# Mutating a nanobody against a DUF1858 domain-containing protein

The target is a DUF1858 domain-containing protein: MKITKDMTLGEVMEKYPETVYVFMKHGLRCFGCFIAMMETIEQGAKAHGIDLESLLKELNEVVEGKK

The starting nanobody, numbered sequentially rather than by an antibody scheme, is: QVQLVESGGGLVQAGDSLRLSCAASGRTSSRYNSGWFRQALGKEREFVAVIIWKNDNTYYTDSVKGRFTISRDNAKNTVYLQMNSLKPEDTAVYYCARWNFSRDSDTGELLFSEYWGQGTQVTVSS

Folding the sequences together gives this model.
């Protein structure tokens, strides 16, 4: 699993630009909020009421493809 | 300094097509992801489409899949949104945006840049 709950939003989007679609789909729309970019995926999910397991599954599907 | 200007909006009927353009001026780079967002009256701004700078892969919100297509022309520094089979629920102000991440080579600090256009109105009547 390439993306884990303790990686920051900024690190993930920098390394895997395609993940921005997933974050936006789940309501993480904090462009212009660079403090949110320093949050971990777990922190961002909790702060915004997003289901962490669903978010991680979708993030990893985007970057890992079919396998 | 990058400025983004949307154009191509207007009033159309359900089933019609529109093509939005987002022209960039100033010093630009191909290392920007580009996207379209929309905001309907009384709602929060929502994601519509994105094109990834590395590989031109595209992603869409579910409600527009199969109807909308994002593309870009690097020679013109322009990103497009082709909107087909328009529905009244597509009525919104459409914004284009570009963003990138980079690392400061000395500190390793993550740097984020973003730019937004002023928006163009799309109204789809039934």
């Amino acid at each position: 699993m390439k993306i884990t709950k303790d990686m920051t939003l900024g690190e993930v989007m920098e390394k895997y630009p395609e993940t921005v679609y997933v974050f936006m789909k789940h309501g993480l729309r904090c462009f212009g909020c660079f403090i949110a970019m320093m949050e971990t995926i777990e922190q961002g999910a909790k702060a915004h009421g997003i289901d962490l397991e669903s978010l991680l599954k979708e993030l990893n599907e985007v970057v890992e493809g079919k396998k | 300094q990058v400025q983004l200007v949307e154009s191509g909006g207007g009033l159309v009927q359900a089933g019609d097509s529109l093509r939005l353009s987002c022209a960039a001026s100033g010093r630009t780079s191909s290392r920007y992801n580009s996207g379209w967002f929309r905001q309907a009256l009384g709602k929060e701004r929502e994601f519509v489409a994105v094109i990834i700078w590395k590989n031109d892969n595209t992603y869409y919100t579910d409600s527009v899949k199969g109807r909308f297509t994002i593309s870009r022309d690097n020679a013109k520094n322009t990103v497009y949104l082709q909107m087909n089979s328009l529905k009244p629920e597509d009525t919104a102000v459409y914004y284009c945006a570009r963003w990138n991440f980079s690392r400061d080579s000395d500190t390793g600090e993550l740097l984020f840049s973003e730019y937004w256009g002023q928006g163009t109105q799309v109204t789809v009547s039934s």

Every structure here is modelled, and every verdict on binding is a prediction drawn from the modelled interface, not a measurement.

1. With T28->I, N33->Q and W53->A, the binder is predicted to hold the target more tightly than the starting design does. In CDR1, N33 only grazes target P17, whereas the longer glutamine rests against it. Binder positions 28 (CDR1) and 53 (CDR2) make no lasting contact before or after, and binder E114 leaves target F31. The added reach may help, but no single mutation can take the credit. This mutant becomes the template, the best design so far, on which new mutations are made.

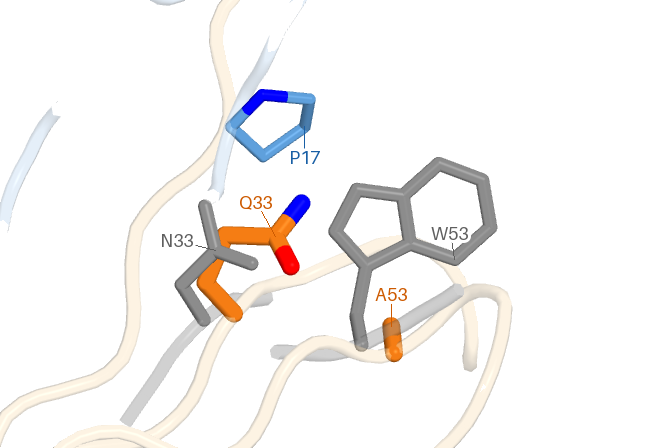
N33->Q and W53->A are shown with target P17, with old side chains gray, new ones orange and target residues blue. Throughout, dashed lines are the polar contacts of just the one model drawn; the description keeps to bonds found in a majority of the models.

2. With L110->S in place, predicted binding is far weaker than for the template. L110, in CDR3, lies against target G10 and E14, and the mutant has no reliable pose. Glycine leaves backbone exposed for a leucine to cover, and a small polar serine is probably a poor substitute. L110 stays.

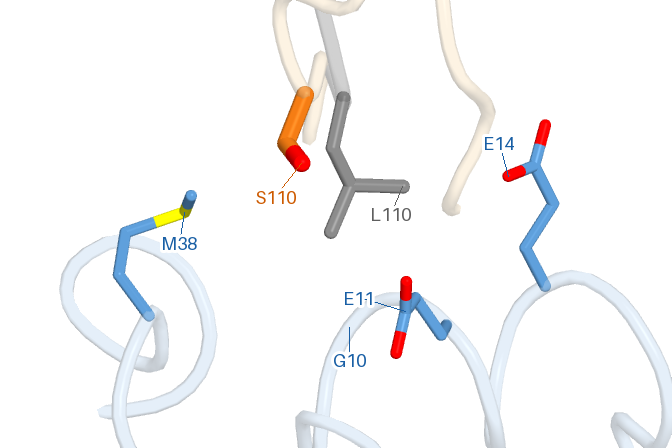
L110->S is shown with target G10, E11, E14 and M38.

3. Were the binder to take on Y59->D, the expected result would be an improvement in binding. The CDR2 tyrosine lies against target E18 and Y21. Aspartate still touches Y21, adds a hydrogen bond to it, and forms salt bridges with target K25 and K67, which apparently outweigh the like charge of target E58 nearby. The binder also repositions: its V50 and I52 meet target Y21, its F47 trades target M24 for K25, and its Q33 and F37 ease away from target P17 and F31, respectively. D59 joins the template.

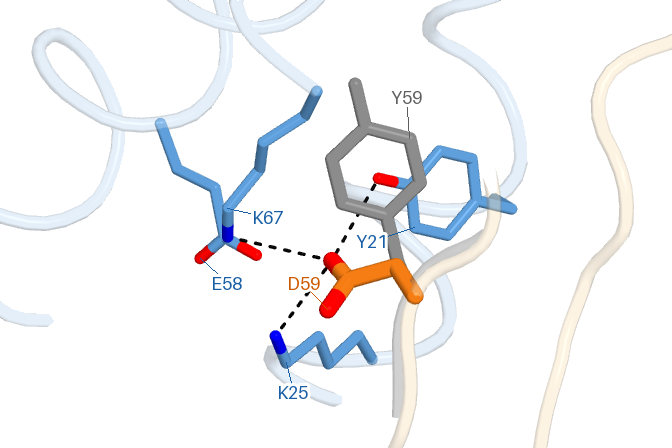
Y59->D is shown with target Y21, K25, E58 and K67, with the old binder superposed on the new pose.

4. The mutant with D59->S and W99->L looks, in the model, like a much worse binder than the template. No convincing pose emerges. Serine lacks the charge that pairs with target K25 and K67, and leucine offers less surface than the CDR3 tryptophan, which spans target V20, Y21 and M24. Either loss could be responsible, and neither mutation is kept.

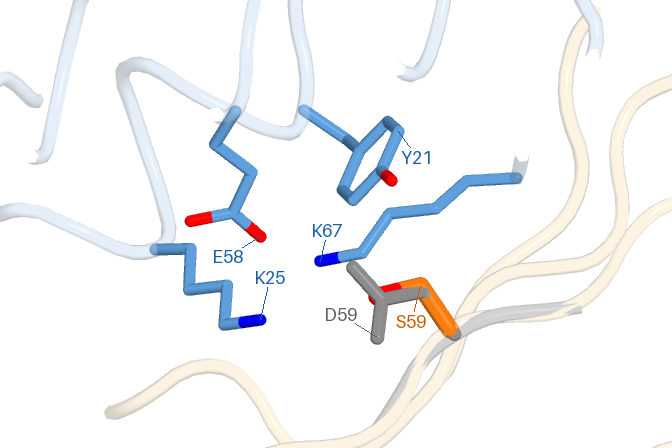
D59->S is overlaid on the template's pose, with target Y21, K25, E58 and K67.

5. With Q33->R, the binder is predicted to bind far less tightly. In the template, Q33 only brushes target P17 and E18. An arginine could in principle pair with that glutamate, yet the mutant cannot be placed with confidence. Such faint original contacts do not explain so large a loss.

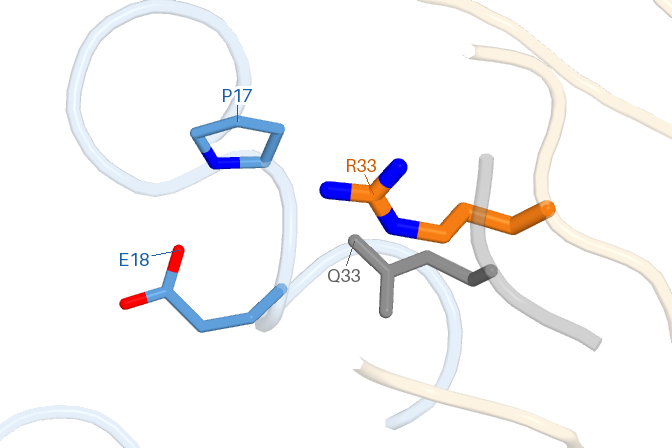
Q33->R is shown with target P17 and E18.

6. With W99->Y and L110->A in place, computed binding is weaker than for the template. The tyrosine keeps target V20 and M24 but misses Y21, and the alanine no longer reaches target G10 and E14. Binder F112 picks up target V20. Both mutations shrink a CDR3 side chain, so reduced packing is a likely cause, though their shares cannot be separated.

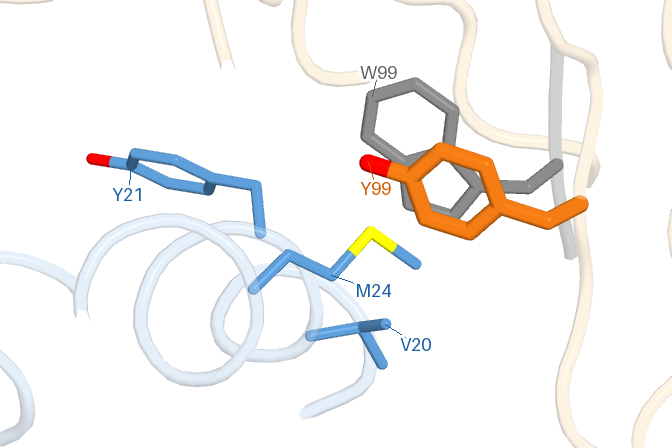
W99->Y is shown with target V20, Y21 and M24.

7. Were the binder to take on I52->R and W99->M, the predicted result would be a large loss of binding. In CDR2, I52 sits against target E18 and Y21; arginine keeps Y21 and hydrogen-bonds to the backbone of target K67. Meanwhile binder N57 loses its own hydrogen bond and packing with K67, and binder K54 loses its salt bridge to target E18. Methionine, like tyrosine at that position, holds target V20 and M24 but not Y21. New contacts elsewhere, with target P17, V20 and M24, evidently do not compensate.

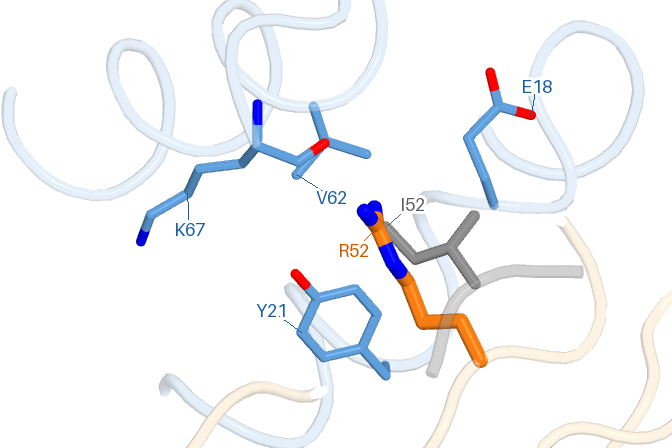
I52->R is shown with target E18, Y21, V62 and K67.

8. The D59->S mutant is modelled as a much worse binder than the template. It has no dependable pose, so this mutation alone is enough for the kind of loss seen in mutant 4. Serine can still make hydrogen bonds, which suggests that what matters is aspartate's charge and reach toward target K25 and K67.

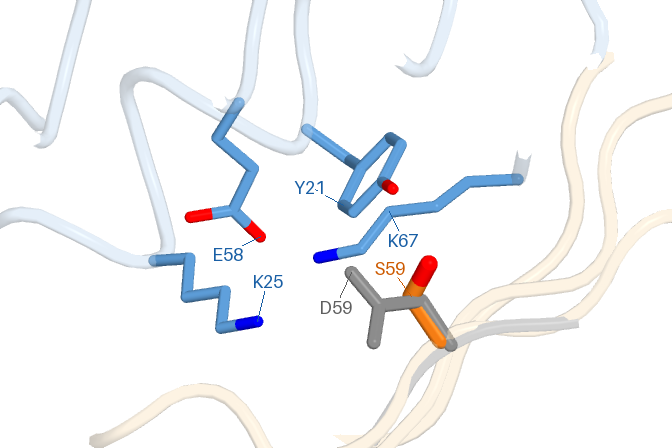
D59->S is placed on the template's pose, with target Y21, K25, E58 and K67.

9. With Q33->I, the binder is expected to hold the target far less tightly. Glutamine's glancing contact with target P17 and E18 gives way to an uncertain pose. Both a charged and a hydrophobic replacement now fare badly here, perhaps through the shape of CDR1, but the contacts offer no answer.

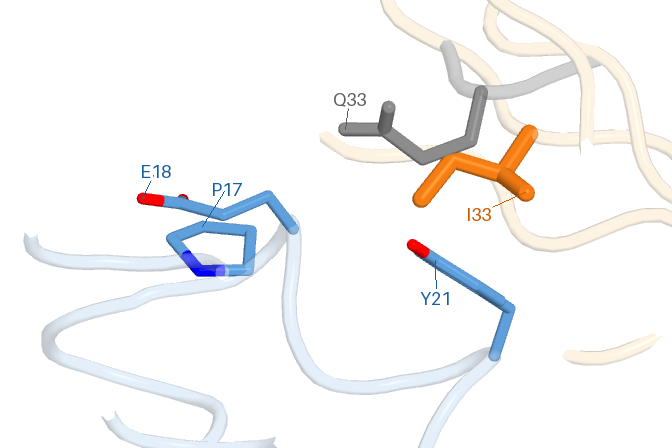
Q33->I is shown with target P17, E18 and Y21.

10. With D59->Y, R103->S and F112->V in place, predicted binding is much weaker than for the template. The restored tyrosine lies against target E18 and V62, without the lysine salt bridges. In CDR3, serine replaces arginine's salt bridge to target E14 with hydrogen bonds, while valine retains the contact with target F31. The binder moves, gaining contacts with target P17, R29 and F31, but its V50 and I52 leave target Y21 and its F47 leaves target K25. This largely undoes the rearrangement of mutant 3, which points to position 59 without clearing the other two.

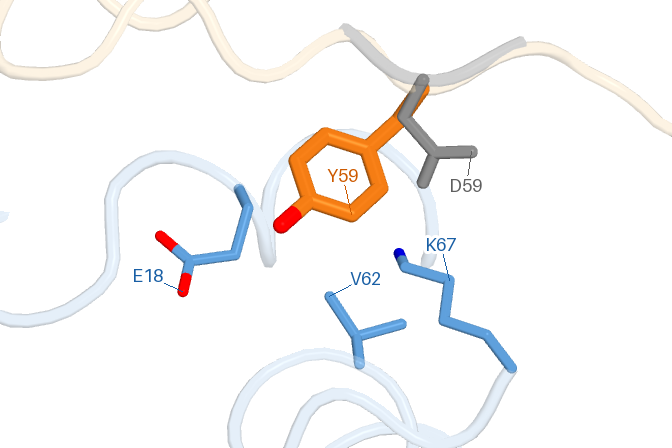
D59->Y is shown with target E18, V62 and K67, with the old binder superposed on the new pose.

11. Were the binder to take on V50->W and F101->L, the computed result would be a severe loss of binding. In the template, V50 in CDR2 touches target Y21, and F101 in CDR3 covers target M13, V20 and M37. Tryptophan may be too bulky beside Y21, but with two mutations and no trustworthy pose, that remains a guess.

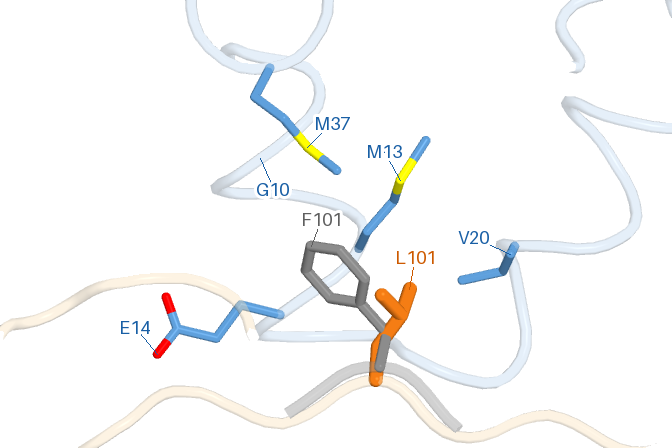
F101->L is overlaid on the template's pose, with target G10, M13, E14, V20 and M37.

12. The V50->F mutant is predicted to be a far worse binder than the template. Phenylalanine still touches target Y21, but the binder settles differently. Its I52 leaves target Y21 and meets P17, its F47 swaps target K25 for M24, and its K54 loses the salt bridge to target E18. The small valine probably lets its neighbors close around Y21, where a ring displaces them.

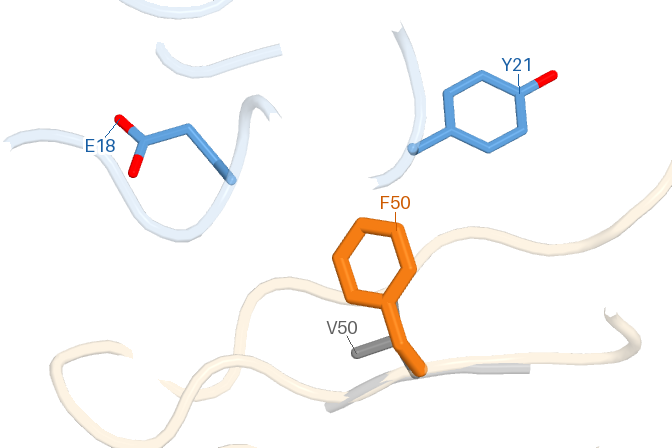
V50->F is shown with target E18 and Y21, with the old binder superposed on the new pose.

13. With I52->E and F101->W, the modelled binder holds the target much less tightly. Tryptophan meets the same target residues as phenylalanine: M13, V20 and M37. Glutamate loses target Y21 and stays against target E18, acid beside acid. Binder Q33 gains contact with E18, but binder K54 and N57 let go of target E18 and K67, respectively. The lost contacts cluster in CDR2, making glutamate the likelier cause, although it is not tested alone.

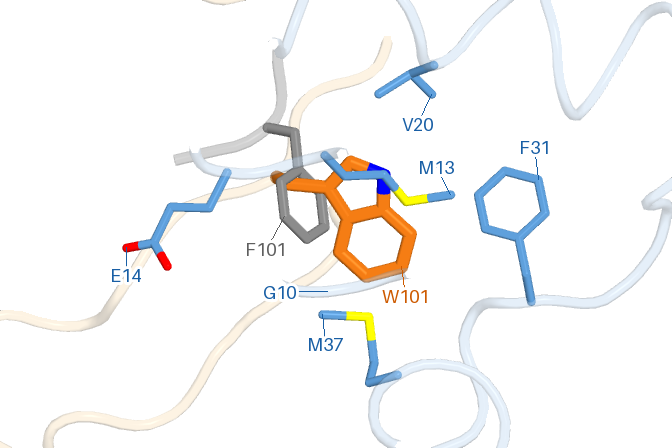
F101->W is shown with target G10, M13, E14, V20, F31 and M37.

14. With Q33->S, N57->L and F101->Y in place, binding is expected to be weaker than for the template. Serine makes no lasting contact, and tyrosine preserves the packing against target M13, V20 and M37. Leucine, lacking the CDR2 asparagine's amide, loses both the backbone hydrogen bond and the packing at target K67. Binder D59 also loses its salt bridge to target K25, while binder F112 gains target V20. The missing polar links plausibly account for the decline.

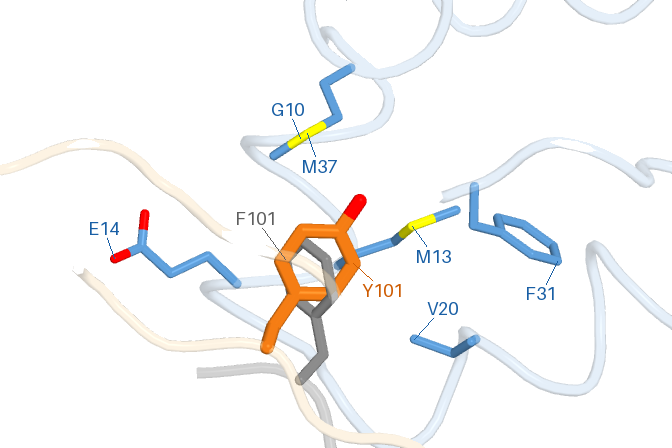
F101->Y is shown with target G10, M13, E14, V20, F31 and M37.

15. Were the binder to take on D59->Y and F101->S, the predicted result would be a steep loss of binding. The model finds no clear placement. Tyrosine removes the charge facing target K25 and K67, and serine puts a small polar group where a ring covered target M13, V20 and M37. Both may contribute.

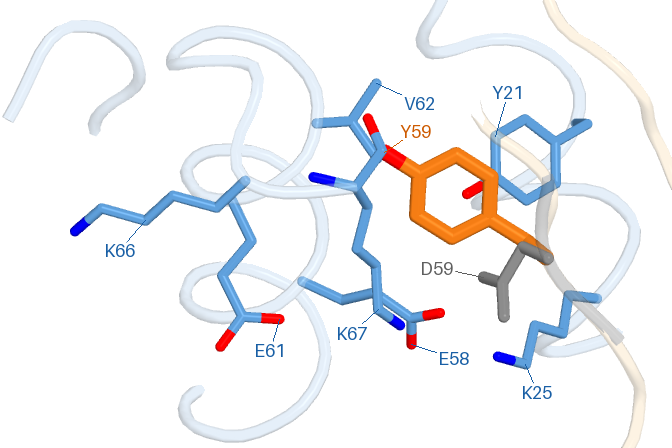
D59->Y is overlaid on the template's pose, with target residues including Y21, K25, E58 and K67.

16. The mutant with F101->V and S113->E looks, by prediction, like a better binder than the template. Valine keeps target M13 but gives up V20 and M37, and binder position 113, also in CDR3, makes no persistent contact as either residue. The contacts therefore do not explain the gain. A better-seated loop or the added negative charge could be involved, but neither mutation is isolated. Both enter the template.

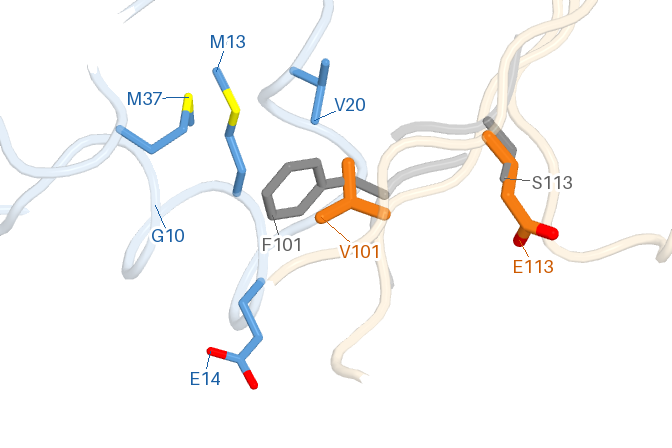
F101->V and S113->E are shown with target G10, M13, E14, V20 and M37.

17. With I52->M, D59->Y and F112->V, the binder is computed to bind far less tightly than the new template. Methionine keeps target E18 but trades Y21 for P17. Tyrosine rests on target E18 and Y21 without aspartate's hydrogen bond or salt bridges, and valine retains target M37, which binder F112 contacts in this template. The binder shifts, gaining contacts with target M24 and M37, while its V50, K54 and N57 lose links to target Y21, E18 and K67, respectively. Losing D59 again seems to unsettle CDR2, though the other mutations may share the blame.

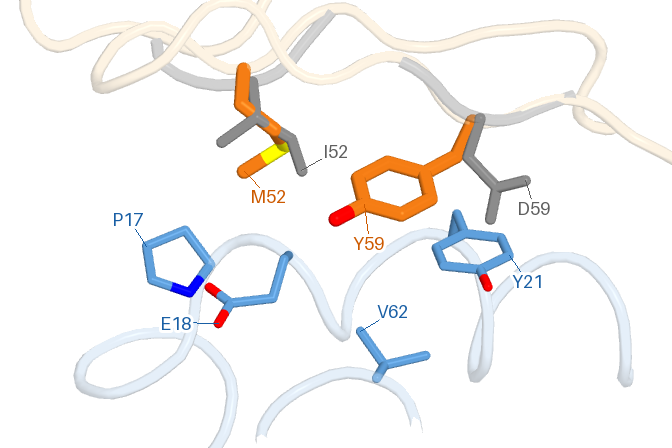
D59->Y and I52->M are shown with target P17, E18, Y21 and V62, with the old binder superposed on the new pose.

The best design overall is mutant 16, which carries T28->I, N33->Q, W53->A, Y59->D, F101->V and S113->E. It is predicted to bind far better than the starting nanobody, with moderate confidence in the modelled interface.

Its sequence is: QVQLVESGGGLVQAGDSLRLSCAASGRISSRYQSGWFRQALGKEREFVAVIIAKNDNTDYTDSVKGRFTISRDNAKNTVYLQMNSLKPEDTAVYYCARWNVSRDSDTGELLFEEYWGQGTQVTVSS

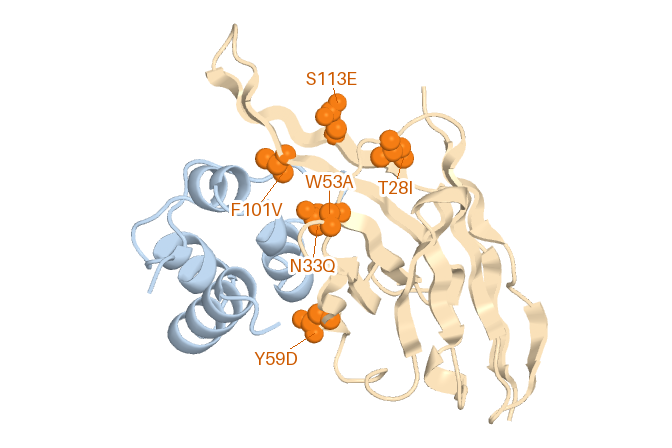
The whole final complex is shown with the target pale blue, the binder pale orange and side chains that differ from the start as orange spheres.

Against this target, the predictions favor a binder that surrounds target Y21 and pairs with the charges around it. The clearest preference is for aspartate at binder position 59, which hydrogen-bonds to that tyrosine and bridges to target K25 and K67. Binder F47, a small V50, a hydrophobic I52 and a broad W99 supply the packing around Y21, while binder K54 and N57 make polar links to target E18 and K67. The preferences at binder positions 52, 57 and 99 rest only on combined mutations.

In CDR3, the predictions favor leucine at 110 against target G10 and E14, and the best design keeps the salt bridge from its R103 to E14. Binder position 101 need not be aromatic, since valine serves against target M13, at least alongside binder E113. The predictions argue against serine or tyrosine at binder position 59, aromatic bulk at 50, small side chains at 110, and arginine or isoleucine in place of Q33, even though that glutamine hardly reaches the target.